The target is an acylphosphatase from Bacillota.

Target sequence: MVRYYFRFTGRVQGVGFRFFVSMNAEKCRLTGYVRNLPDGSVEAEVQGTASAVEKFLDMTQNDAYHFIRIDHIERSERPLKEGEKKFRVAY

Starting minibinder sequence: GPEREAEKRRLLERKLPEFVRDLVSDYTKSPEPRRELAAMSGEEARRLFAARLRAFFRMMAKELAER

Predicted complex (target, then binder):
């Protein structure tokens, strides 16, 4: 079990990106959250197996629709969050 | 067939509200989407939201094909 923080920069707000991220996380059986940041970026934390996190990131980068443009992804590891059972979109 | 149509309906009923909430949140709360919307004509806005809905339905169609 690993937990990662991601910050996505680019054309990621106004384009259904949080919904897209949440679908990908659900498919990979990851827990965590996604939310918009005031600077126009989107942040997420995901928790699950290392292979599931890598699959999630691959899907997010490679299956995005043309009006979603990811210019940069910052990633860093985070401590595990005990008892987390679902992936949430924060509004 | 009837089973495929029922599966499609269930997926849409679950996911469409989530997609709409995400999009509405962007255009009511996020500074850049709000500025973009304010600068649009009514026709421009209609085209934008139509394109977002088309993308949603393409996502749902892909999900169904993978099941």

The structures and binding effects described here may be plausible, but all are computed and none is measured.

Q: How does D26E, in helix 1 of the binder, compare with the starting design?

A: It is less likely to bind, by the model. Binder D26 lies against target Q13 and G14, forms a salt bridge with target R18, and hydrogen bonds to target N36 and the G14 backbone. Glutamate bonds to the target backbone at G14 and G16 but loses Q13, R18 and N36, and binder S30 loses its bond to target Q13. The charge is unchanged, so the extra length probably misplaces the carboxylate. The starting design stays.

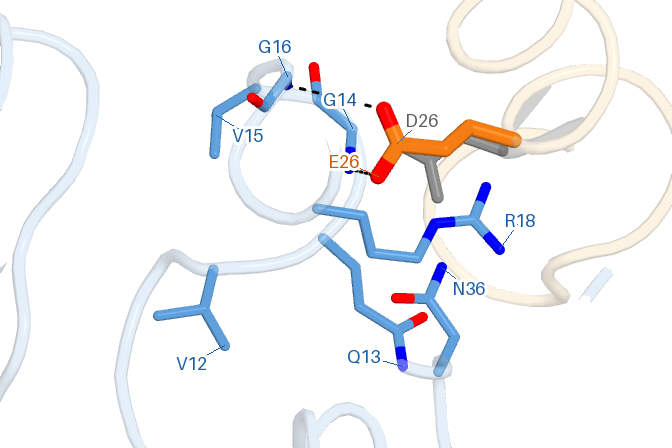
D26E near target Q13, G14, G16, R18 and N36, with the old side chain gray, the new one orange and target residues blue. Each close-up shows one of several predicted models, with close polar atoms joined by dashes; the text counts only contacts that most of the models share.

Q: What happens with K15M in helix 1 and R58W in helix 3?

A: The model rates this design less likely to bind, and both mutations are dropped. Methionine keeps the lysine's contact with target F19 and adds target M23, but gives up the salt bridge to target E26. Binder M60 also comes away from target F19 and M23. Binder R58 only grazes target Y65, and tryptophan finds no lasting partner. The lost salt bridge may matter, though the mutations cannot be judged separately.

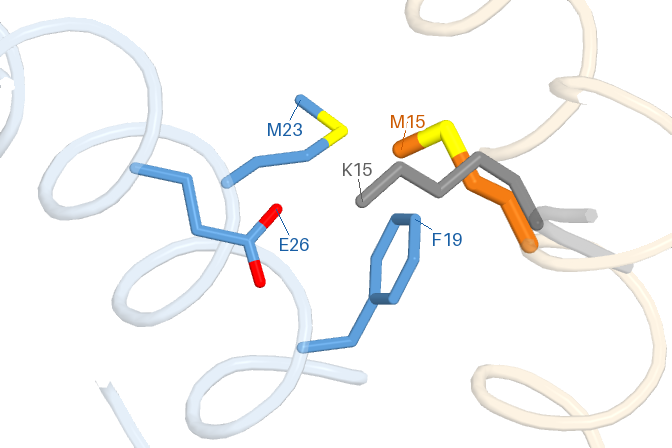
K15M beside target F19, M23 and E26.

Q: How does F56V, in helix 3, fare?

A: Binding becomes far less likely, by the model. Binder F56 rests against target F19, and with valine there the binder cannot be placed reliably on the target. A short, branched side chain probably cannot fill the space of the ring.

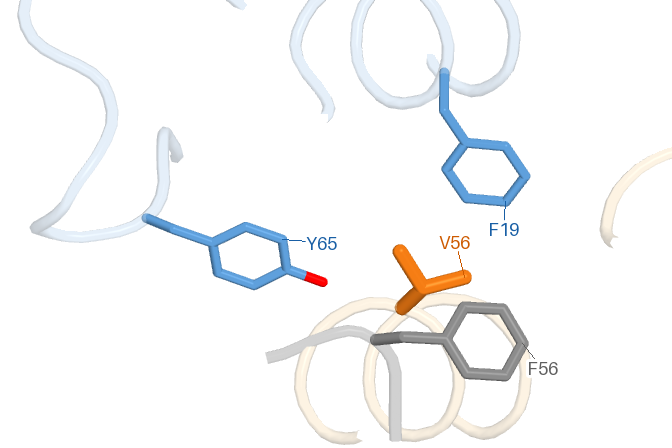
F56V with target F19 and Y65.

Q: What follows from combining D26Y in helix 1 with K62Q in helix 3?

A: The design is predicted to be far less likely to bind. The mutations remove the charges behind the salt bridges from binder D26 to target R18 and from binder K62 to target D63. No trustworthy structure of the complex emerges, so the new contacts are unknown, as is each mutation's share of the loss.

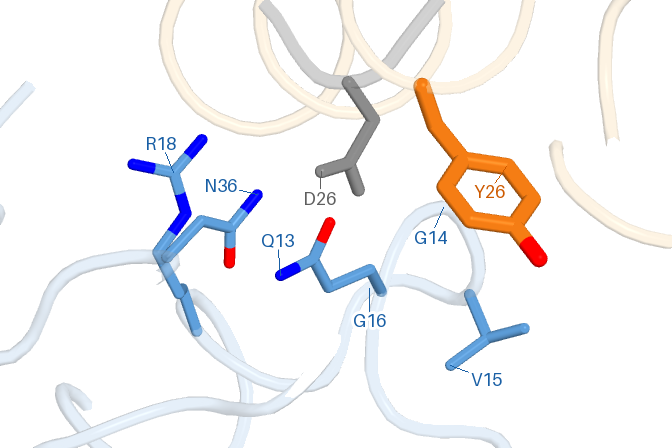
D26Y among target Q13, G14, R18 and N36.

Q: What about F56D with K62I, both in helix 3?

A: By the model, this pair is far less likely to bind, and its bound arrangement is uncertain. Aspartate puts a charge where the binder's ring met target F19, while isoleucine cannot keep the salt bridge to target D63. Since F56V alone is so damaging, losing the ring could be enough, but K62I may contribute.

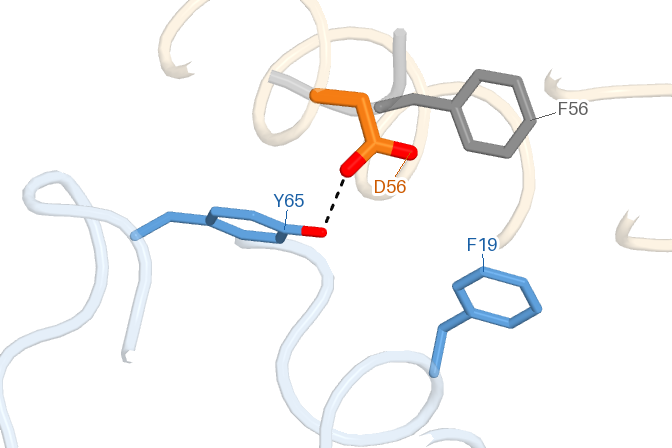
F56D with target F19 and Y65.

Q: How does the binder respond to F19K in helix 1?

A: It is far less likely to bind in the model, which finds no dependable way to dock it. In the starting design, the binder's F19 touches the target's own F19. Lysine replaces that aromatic surface with a flexible, charged chain that is probably costly to bury.

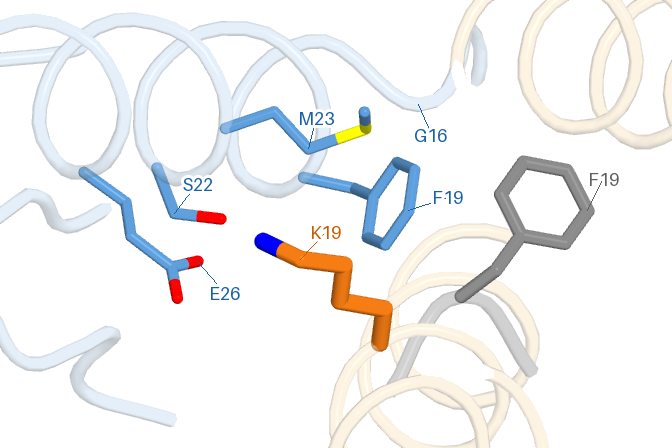
Binder F19K laid onto the earlier design's pose, with target G16, F19, S22, M23 and E26.

Q: What is the effect of S25M in helix 1?

A: The modelled chance of binding falls sharply. Binder S25 hydrogen bonds to target R18 and touches target Y91, whereas methionine keeps only Y91. Nearby, binder E18 and D22 lose their packing against target F19, and binder D26 loses target Q13. The small hydroxyl side chain seems to hold the arginine while letting the helix sit close.

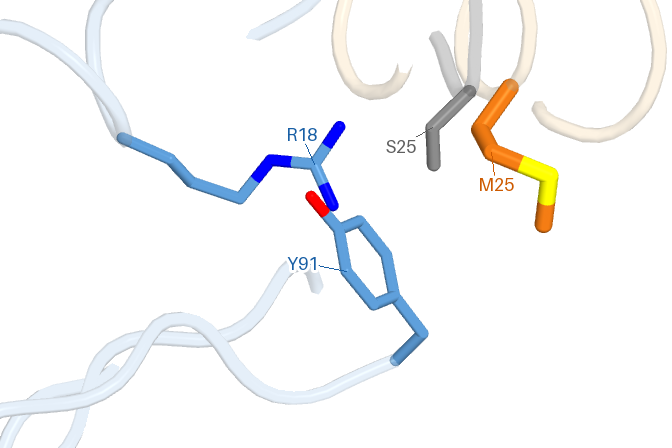
S25M with target R18 and Y91.

Q: Where does M60V, in helix 3, leave the design?

A: Far less likely to bind, according to the model. Binder M60 reaches target F19 and M23, while the shorter valine makes no persistent contact. The salt bridge from binder E63 to target K27 also disappears. Valine's poor fit to helices may unsettle this stretch, beyond the simple loss of reach.

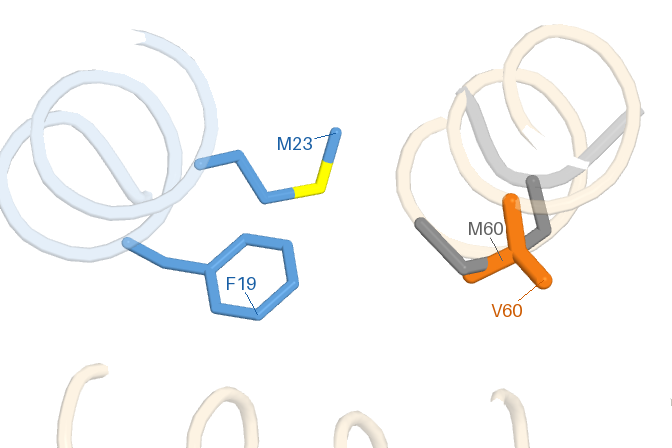
M60V with target F19 and M23.

Q: How does D26Q, in helix 1, perform?

A: The model makes it far less likely to bind and gives no reliable complex. Glutamine is longer than aspartate and has no charge to pair with target R18. It plausibly disrupts the bonds to target G14 and N36 as well, with nothing in this design to compensate.

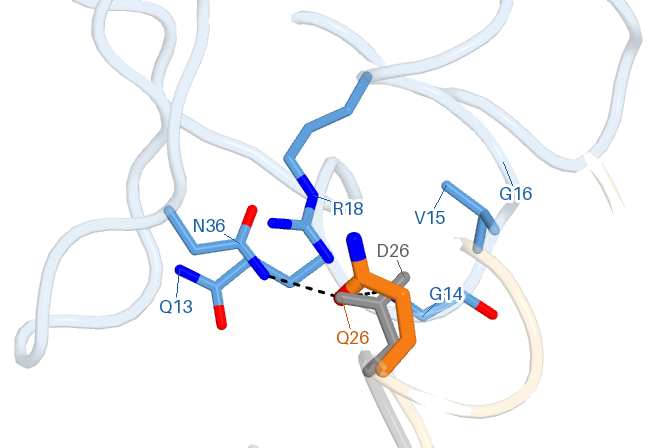
D26Q among target Q13, G14, R18 and N36.

Q: What results from F19D in helix 1 together with R52V in helix 3?

A: This design is far less likely to bind, by the model, and its position on the target is unresolved. Aspartate removes the binder ring that meets target F19. Binder R52 lies along target V15 and F67 and hydrogen bonds to the target G14 backbone, a bond that valine's side chain cannot make. Any relief from removing a positive charge near target R11 appears outweighed. The starting design is still the best design so far.

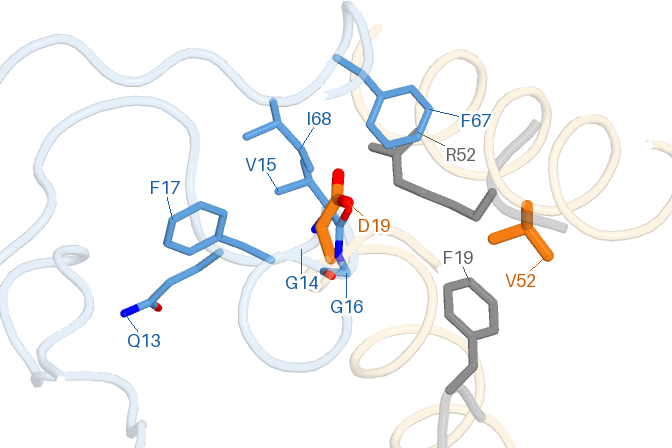
The R52V, F19D variant laid onto the earlier design's pose, with target G14, V15, G16 and F67.

Q: What does K15Y, in helix 1, do?

A: It makes the design more likely to bind, by the model. Lysine touches target F19 and forms a salt bridge with target E26. Tyrosine covers both F19 and M23 of the target and hydrogen bonds to its E26. Binder M60 loses its packing on target F19 and M23, as in the K15M design, so that loss alone need not be costly. Tyrosine's advantage may be that it offers a broad nonpolar face along with a polar tip. K15Y is carried forward.

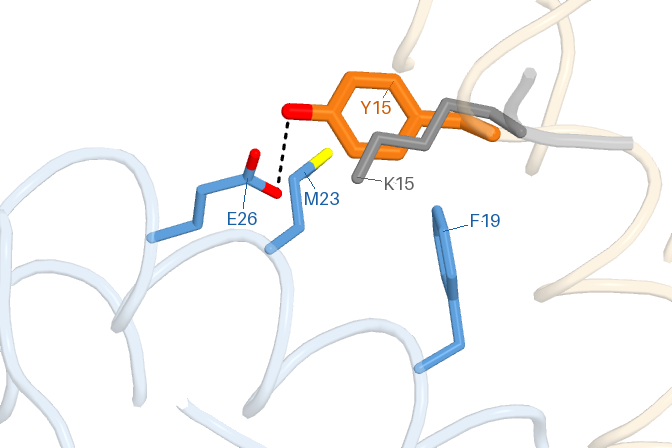
K15Y beside target F19, M23 and E26.

Q: With K15Y in place, how do L23E in helix 1 and F56W in helix 3 fare?

A: Binding is predicted to be far less likely, with no credible docked structure. Binder L23 sits against target V15, a nonpolar partner poorly suited to glutamate. Tryptophan keeps binder position 56 aromatic but may be too bulky beside target F19. Either mutation could be responsible, and neither is kept.

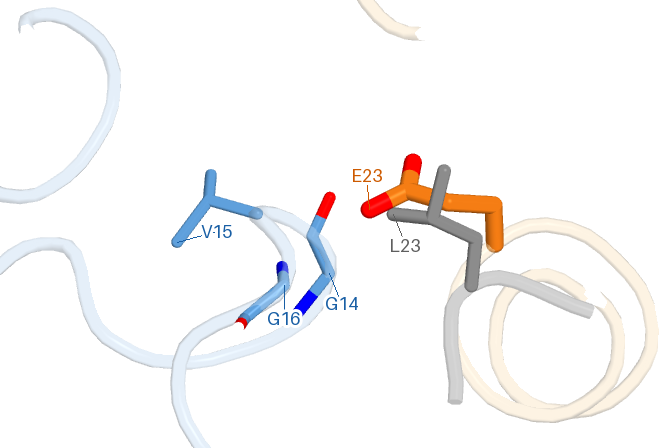
L23E near target G14, V15 and G16.

Q: What comes of E36Q in helix 2 with M60Q in helix 3?

A: The model finds it less likely to bind than the best design so far. Binder E36 only brushes target R11, and its replacement has no stable contact. Binder position 60 skims target F19 and M23 before and after. The clearer losses lie elsewhere: binder P33 leaves target G14, binder A55 leaves target Y65, and binder K62 loses its salt bridge to target D63. The binder may sit differently, but contacts at the mutated sites do not explain the result.

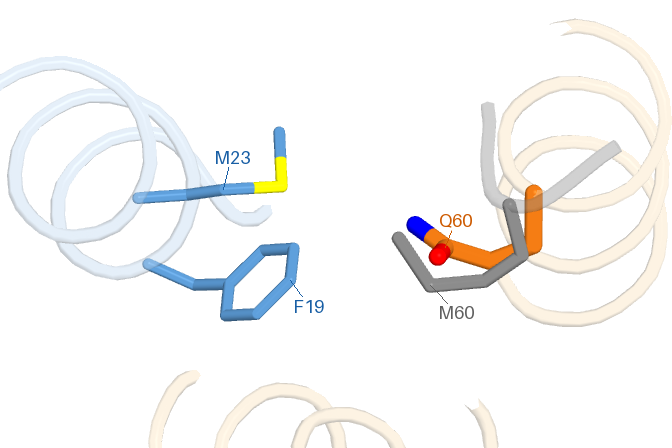
M60Q with target F19 and M23.

Q: How does M59L, in helix 3, compare with the best design so far?

A: It is more likely to bind, by the model. Binder M59 contacts a hydrophobic patch of target F19, F20, M23 and Y65. Leucine lets go of target F19 and keeps the rest, so added contact does not explain the gain. It is less flexible and favors helices, which may lower the cost of settling into the patch. M59L is kept alongside K15Y.

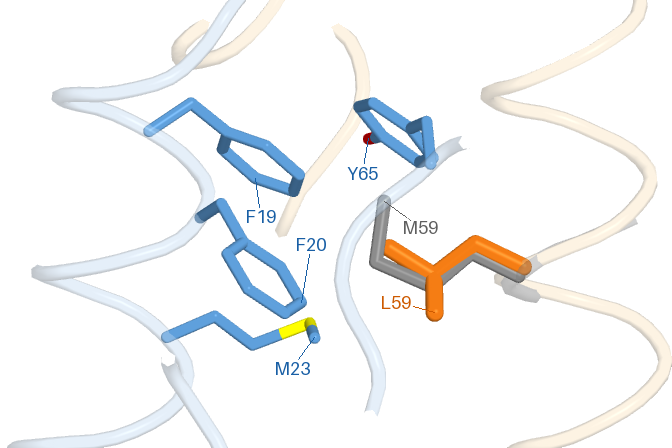
M59L with target F19, F20, M23 and Y65.

Q: What happens on adding E18K in helix 1 and E63V in helix 3?

A: The design is about as likely to bind as before, by the model. Binder K18 still touches target F19 and gains a salt bridge to target E26, while binder D22 gains a hydrogen bond to the backbone of target R18. Binder V63 stays against target K27, but the salt bridges to that lysine from binder E63 and E66 are gone. Gains and losses may cancel, and neither mutation is retained.

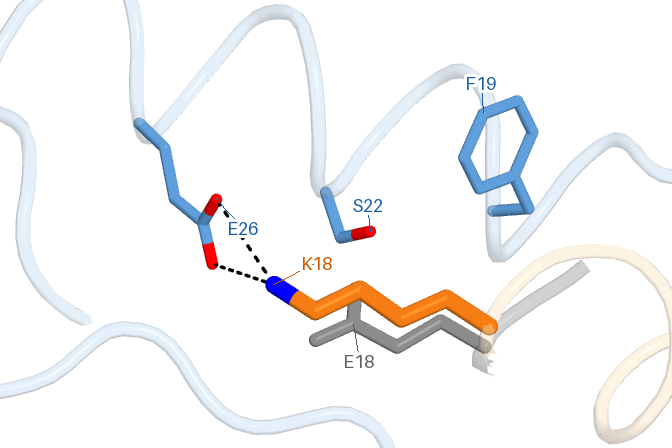
E18K with target F19, S22 and E26.

Q: What is the outcome of F19V in the binder's helix 1?

A: The model judges it far less likely to bind and cannot settle on a complex. Valine is nonpolar, yet it fails to stand in for the ring against target F19. Taken with F19K, this suggests that the position needs phenylalanine's size and shape as well as its hydrophobicity.

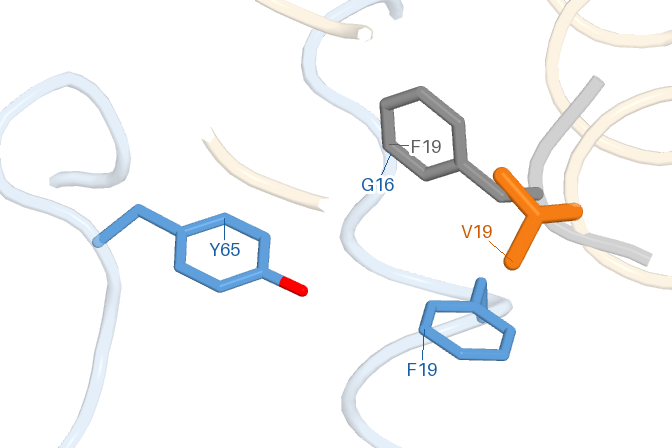
Binder F19V with target G16, F19 and Y65.

Q: How does E66F, near the end of helix 3, fare?

A: The predicted likelihood of binding is essentially unchanged. Binder E66 forms a salt bridge with target K27, whereas phenylalanine makes no consistent contact. That bridge seems dispensable, perhaps because binder E63 also pairs with the lysine. The best design so far still carries just K15Y and M59L.

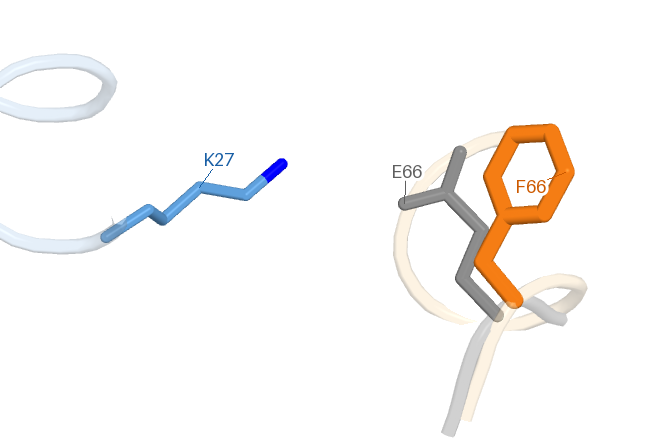
E66F with target K27.

Q: What do E18R and D26Y, both in helix 1, do together?

A: They make binding more likely, by the model, and both are kept. Arginine at binder position 18 retains the contact with target F19, adding a hydrogen bond to target S22 and a salt bridge to target E26. Binder Y26 stays against target Q13 and G14 but lacks aspartate's bonds to target G14, R18 and N36.

The surroundings change too. Binder F19 gains contact with target G16, binder D22 bonds to the backbone of target R18, and binder K29 settles against target Y91. Meanwhile binder Y27 leaves target G14, and binder S30 loses its bond to target N36. D26Y fares very poorly alongside K62Q in the starting design, so its effect may depend on context. The arginine's new bonds could offset the lost ones, but neither mutation is tested alone.

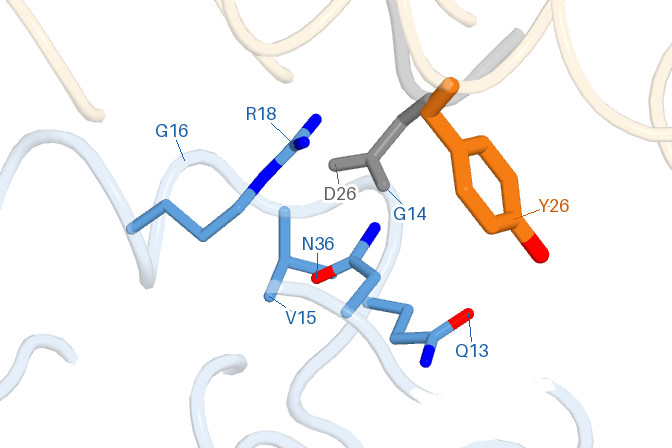
D26Y among target Q13, G14, R18 and N36.

The best design overall carries K15Y, E18R, D26Y and M59L, and by the model it is far more likely to bind than the starting design.

Final sequence: GPEREAEKRRLLERYLPRFVRDLVSYYTKSPEPRRELAAMSGEEARRLFAARLRAFFRLMAKELAER

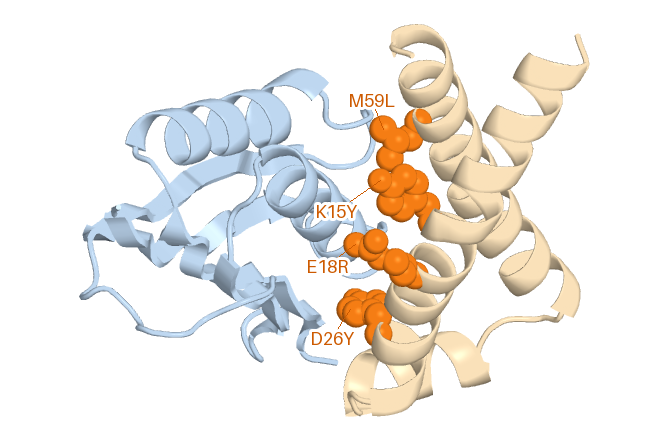
The whole final complex, with the target pale blue, the binder pale orange and the side chains that differ from the start as orange spheres.

The predictions favor a binder that surrounds target F19 and its hydrophobic neighbors using helices 1 and 3. That means phenylalanine at binder positions 19 and 56, tyrosine at 15 across target F19 and M23, and leucine at 59 against target F20, M23 and Y65. Binder L23 and R52 cover target V15, with R52 also reaching target F67, though neither is varied alone.

Around this core, the favored design has a small, polar S25 and an acidic D22 to hold target R18, and an arginine at binder position 18 for target S22 and E26. Binder K62 and E63 supply opposite charges for target D63 and K27, while binder E66 appears optional. Binder position 26 suits aspartate over glutamate or glutamine, and accepts tyrosine in the company of the other final mutations. The predictions argue against shrinking or charging the aromatic residues at binder positions 19 and 56, replacing binder S25 with a long nonpolar chain, or putting valine at binder position 60.